Client: The target is a DUF2691 family protein from Ectobacillus antri, possibly one domain of it: MEHIGVRFRAPGDENTMVSILQLLEFVDIETYMWQVTNHEIYIIKDDGFVGTDGLFGDRSSVYSGKEIELELTGKKYYAISISLRGFPKHVDKNEIENFYLKDIFDFPQMSCELILNLVDNDYLFFLCKDETLLDVARNHFKNIGCYDITYITST

The starting design is a 90-residue minibinder: MSWRERLKRYFEGTGTADTRAERKAKAKKGEEVLAEIEENDPELYNKLEPVLERAAEKAVEKAEELSAEDLKEYLEKSLNSIERMANILK

Where do they meet?

Consultant: The site spans target strand residues, including Y42, Y78 and I80, and loops carrying F49 and D120. Binder helix 3 lays K47, L48, P50 and V51 around target F49, while helix 4 contributes S81, R84, M85, I88 and L89. Every structure and effect on binding here is computed rather than measured.

Client: Is it correct to say that the binder mutant with K47N, P50N, R84S and L89I outperforms the starting design?

Consultant: No, it is predicted to underperform badly, with no reliable placement on the target. Binder R84 starts with hydrogen bonds to target Y78 and D120 and a salt bridge to D122, which serine cannot match. The other mutations alter the packing around target F49, so the blame cannot be narrowed.

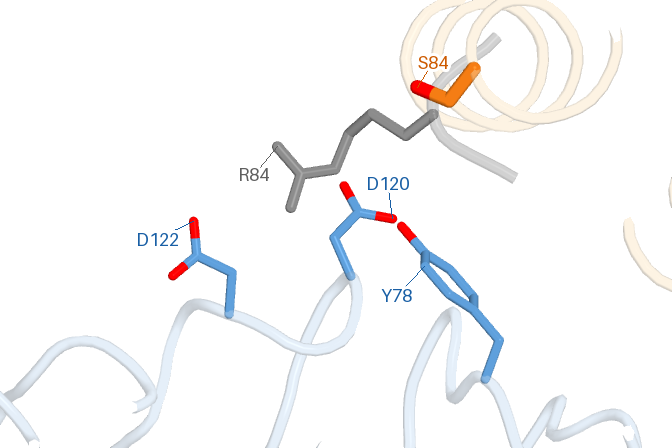
R84S laid onto the earlier pose near target Y78, D120 and D122, with the old side chain gray, the new one orange and target residues blue. In every panel, a dashed line is a polar contact in that particular model; only those that persist from model to model count as bonds in the text.

Client: Suppose L48F, V51A, R54H and M85F were present. Would the binder become poorer?

Consultant: Yes, much poorer in the prediction, and its position is uncertain. Binder V51 and M85 both rest on target Y42 and F49. Shrinking one while swapping the other for a rigid ring may spoil that shared fit.

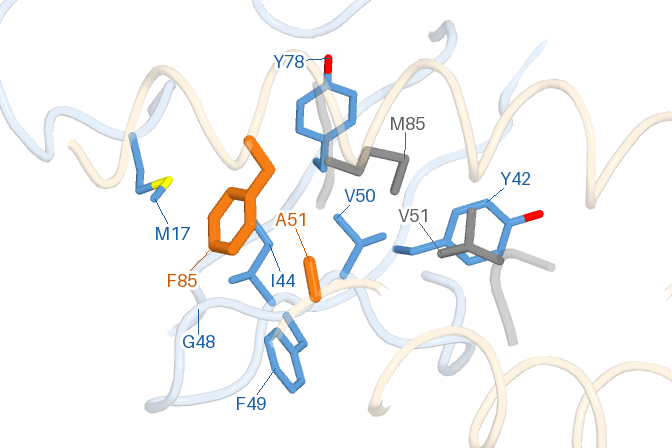
M85F and V51A with target Y42, F49 and Y78.

Client: Weaker or stronger: the binder with K47F, L48I, R54I and L89I?

Consultant: Far weaker, as modelled, with no clear docking. In the current lead, still the starting design, K47, L48 and L89 surround the target's D47–F49 loop. Isoleucine branches nearer the backbone than leucine, so it may fit differently despite being equally hydrophobic.

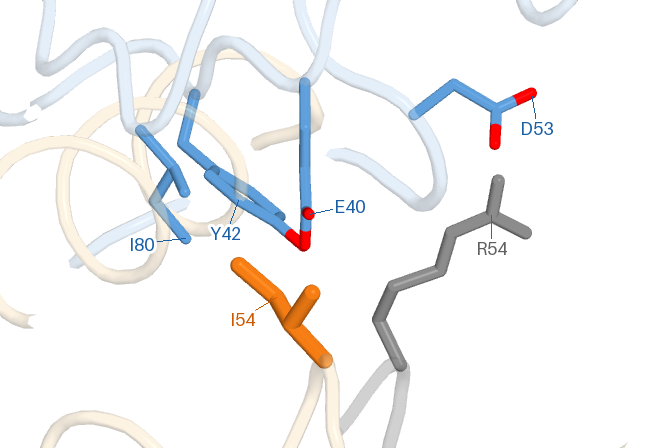
R54I laid onto the earlier pose near target E40 and Y42.

Client: Does the mutant with K47M, P50N, R54N and L89Y beat the current lead?

Consultant: No, it is computed to fall far behind, without a trustworthy pose. Binder K47 lies against target D47, and P50 against F49 and V50. Methionine removes a positive charge beside an acid, and asparagine replaces a nonpolar ring with a polar group; either could contribute.

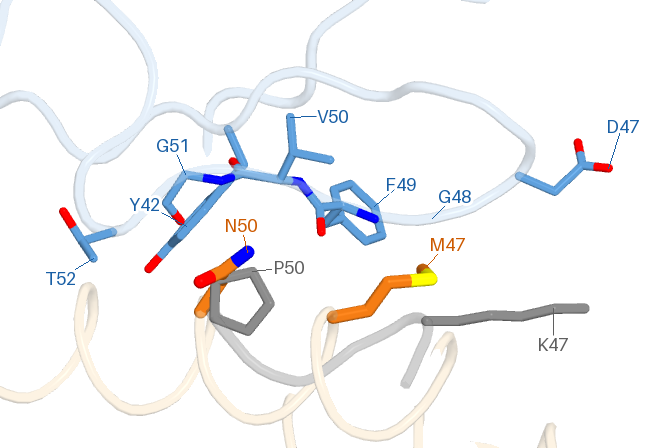
P50N and K47M laid onto the earlier pose by target D47, F49 and V50.

Client: Suppose it carried L48Y, S81T, R84Q and M85T. Would binding suffer?

Consultant: Yes, a large loss is predicted, and no definite arrangement emerges. Binder M85 reaches across target Y42, F49, Y78 and I80, a span probably beyond a short, polar threonine. The mutations at 81 and 84 also alter both hydrogen-bonding partners of target D120.

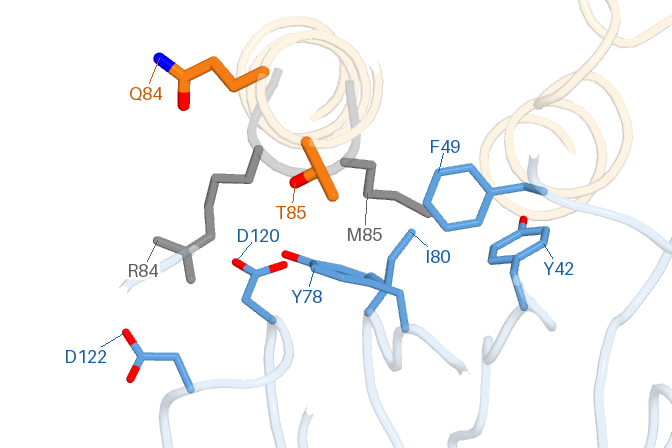
M85T and R84Q laid onto the earlier pose by target Y42, F49, Y78 and D122.

Client: Weaker or stronger with R54F, N87H, I88L and L89R?

Consultant: Much weaker by prediction, with the docking unresolved. Binder R54 and N87 only graze the target, whereas I88 rests on target M17 and Y78, and L89 on G48 and F49. A charged arginine on that nonpolar patch is a plausible problem, though it is not tested alone.

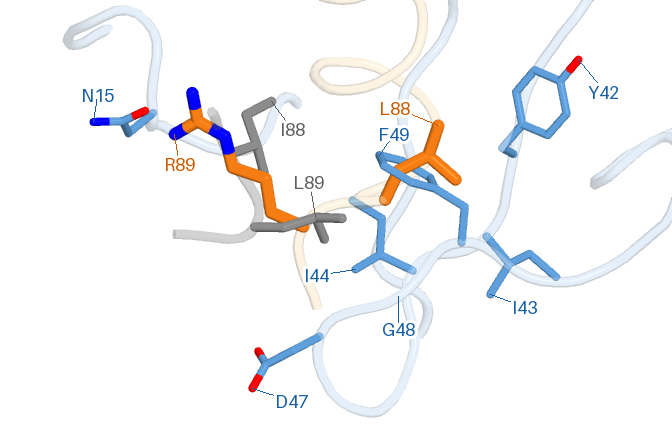
I88L and L89R laid onto the earlier pose near target I44, G48 and F49.

Client: Is it fair to say that L48K, V51F, R84V and L89I improve on the current lead?

Consultant: No, the modelled binding is far worse and the placement unreliable. Binder L48, V51 and L89 all touch target F49, and now bring charge, bulk and different branching to it. Valine at 84 also cannot make arginine's side-chain hydrogen bonds.

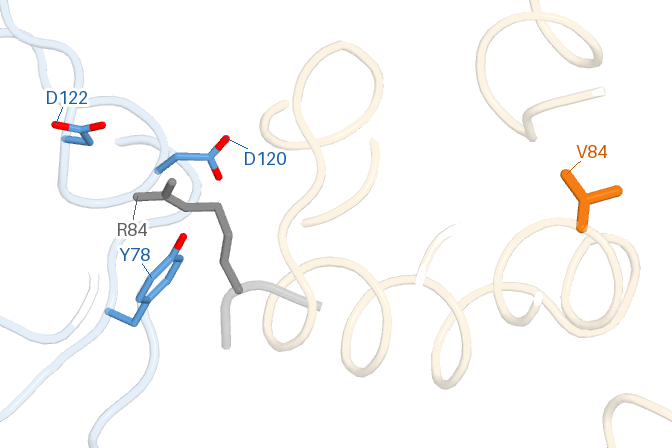
R84V laid onto the earlier pose near target Y78, D120 and D122.

Client: Imagine V51Y, R84N, N87L and L89Y. Is that a poorer binder?

Consultant: Yes, it is expected to be much poorer, and it sits in a different pose. Binder position 51 leaves target Y42 and F49 and finds no lasting partner. N84 now meets target I104 and F125, and L87 meets F105. Y89 lies on target R7 and Y123 and hydrogen-bonds to the backbone of F8 and L124. These new contacts apparently do not make up for the original fit.

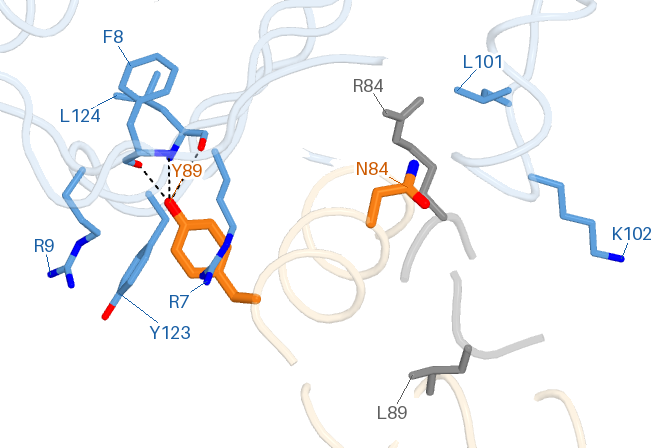
R84N and L89Y, with the old binder laid onto the new pose, near target R7, F8, Y123 and L124.

Client: Stronger or weaker: the mutant with V51Q, M85F, N87S and L89N?

Consultant: Far weaker, the prediction says, with no dependable pose. Binder V51 and L89 give target F49 nonpolar neighbors. Amides there would need hydrogen-bond partners that a phenyl ring does not supply, which may add to any misfit at 85.

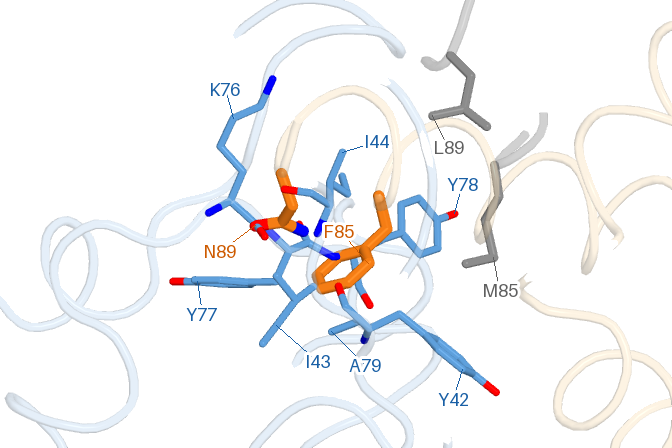
M85F and L89N laid onto the earlier pose near target Y42, I44 and Y78.

Client: Would I be correct that R54L, S81L, R84L and I88F outperform the current lead?

Consultant: No, a steep drop is predicted, and the binder has no settled position. Leucines cannot reproduce the bonds from binder S81 and R84 to target D120 and D122, and phenylalanine may crowd target Y78. Extra hydrophobicity seems a poor match for the acidic side of this site.

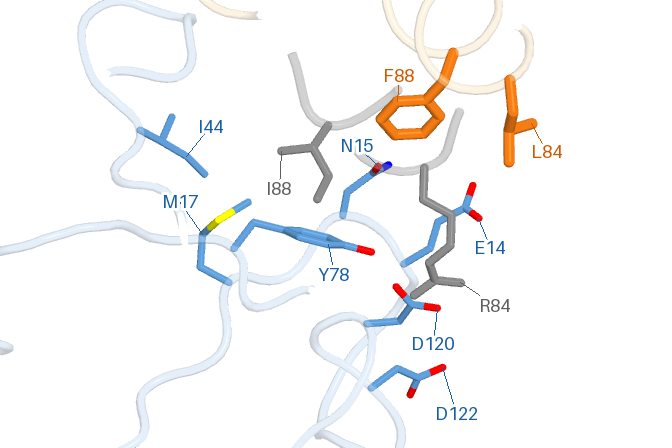
R84L and I88F laid onto the earlier pose by target M17, Y78, D120 and D122.

Client: Suppose L48F, R54Y, M85W and I88L were present. Would it bind less well?

Consultant: Yes, far less well in the model, with no convincing fit. Binder L48 and M85 already lie against target F49, and M85 against Y42 and Y78 too. Rigid rings may be harder to accommodate among those aromatics than the original flexible chains.

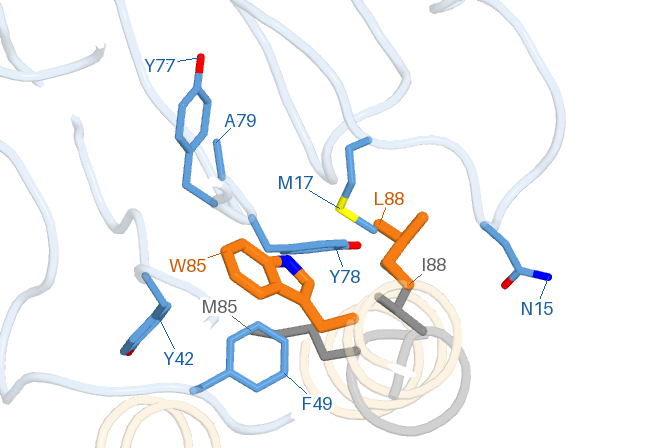
M85W and I88L laid onto the earlier pose by target M17, Y42, F49 and Y78.

Client: Weaker or stronger with P50I, S81Y, N87Y and I88L?

Consultant: Much weaker, as computed, and its placement is in doubt. Binder P50 fits against target F49 and V50, while little S81 hydrogen-bonds to target D120. Tyrosine keeps a hydroxyl but holds it much farther out, so it may not serve in serine's place.

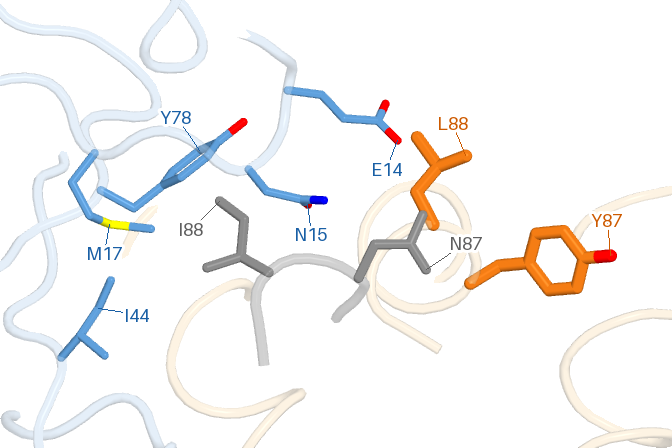
I88L and N87Y laid onto the earlier pose near target N15, M17 and Y78.

Client: Is it correct that K47R, P50S, V60D and M85I give a better binder than the current lead?

Consultant: No, the predicted result is far worse, with no credible docking. Serine and isoleucine change the surfaces that binder P50 and M85 present to target F49. Binder V60 has no regular target contact, so any harm from aspartate would presumably be indirect, perhaps through the fold.

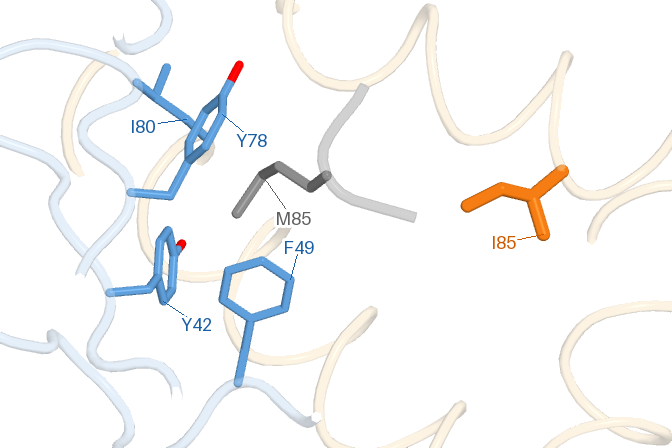
M85I laid onto the earlier pose among target Y42, F49, Y78 and I80.

Client: Suppose L48M, K62R, K77R and E83L were present. Would the binder become poorer?

Consultant: No, it is predicted to be better, so this mutant becomes the current lead with all four mutations. Binder M48 keeps leucine's contact with target F49, perhaps because a flexible nonpolar chain adapts to the ring. R77 newly brushes target V119 and Y123, R62 and L83 stay clear of the target, and binder I88 loses target M17. These contacts do not really explain the gain.

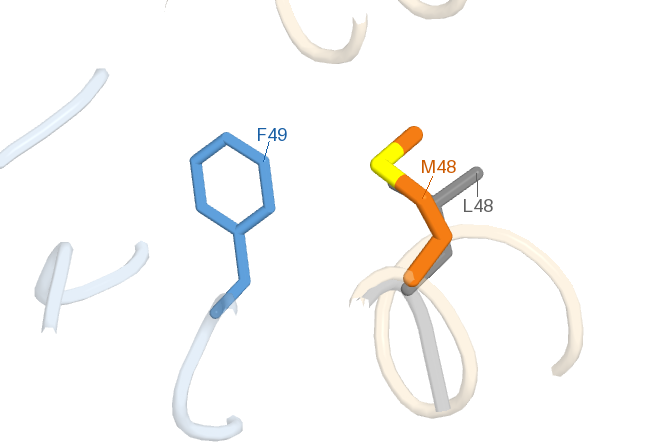
L48M beside target F49.

Client: Weaker or stronger: the current lead with R54K, L71F, E73R and R84Y?

Consultant: Stronger, by prediction, and all four are carried forward. Binder R54 only skims target E40 and Y42, but K54 settles against E40, a suitable neighbor for a positive charge. In the preceding lead, binder R84 hydrogen-bonds to the backbone of target D13 and T16 and leans on Y78 and N121. Y84 instead lies against target E14 and Y78, so a broad ring may suit this spot. Binder I88 trades target N15 for I44, while F71 and R73 make no lasting target contact. No single mutation can be credited.

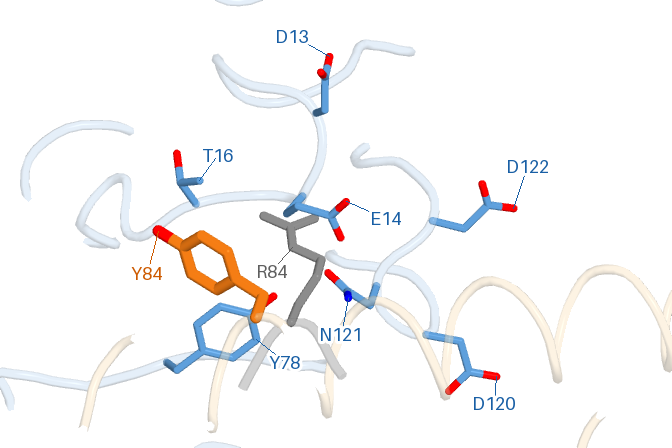
R84Y with target D13, E14, T16, Y78 and N121.

Client: Which design is best overall?

Consultant: That last mutant, which has a confidently modelled interface and is predicted to bind better than the start: MSWRERLKRYFEGTGTADTRAERKAKAKKGEEVLAEIEENDPELYNKMEPVLEKAAEKAVERAEELSAEDFKRYLERSLNSILYMANILK

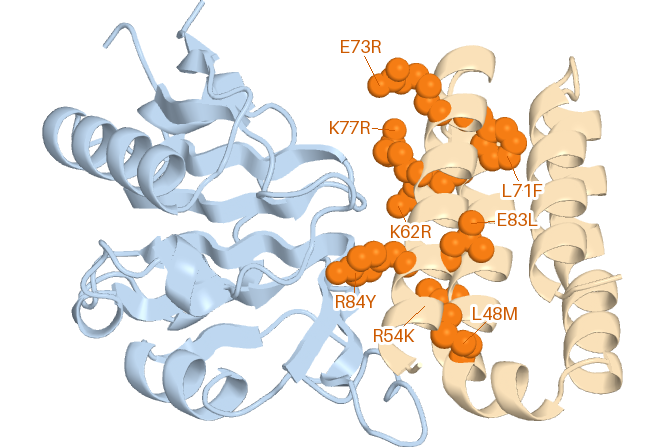
The final complex, with the target pale blue, the binder pale orange and side chains that differ from the start as orange spheres.

Client: What does this target want from a binder?

Consultant: The predictions favor a close nonpolar fit around target F49, Y42 and Y78. Binder P50, V51, M85 and L89 supply it, with leucine or methionine at 48 and I88 against target I44. Binder K47 holds the target loop through a backbone hydrogen bond to F49. Position 84 needs neither arginine nor a salt bridge, since tyrosine against target Y78 works in the best design.

They also favor positive side chains facing the target's acids. In the final model, binder K54 meets target E40, and K58 forms salt bridges with E40 and D120. Binder R62 now pairs with target D120 and R77 with D122. Binder Y74 rests on target D120, and small, polar S81 hydrogen-bonds to N121.

The predictions argue against reshaping the nonpolar center with bulky rings, charges or short polar groups. Every mutant that alters binder position 47, 50, 51, 81, 85, 88 or 89 fares far worse, while both improvements leave them intact. Because mutations always come in groups, that supports preserving this set without showing that each member is essential.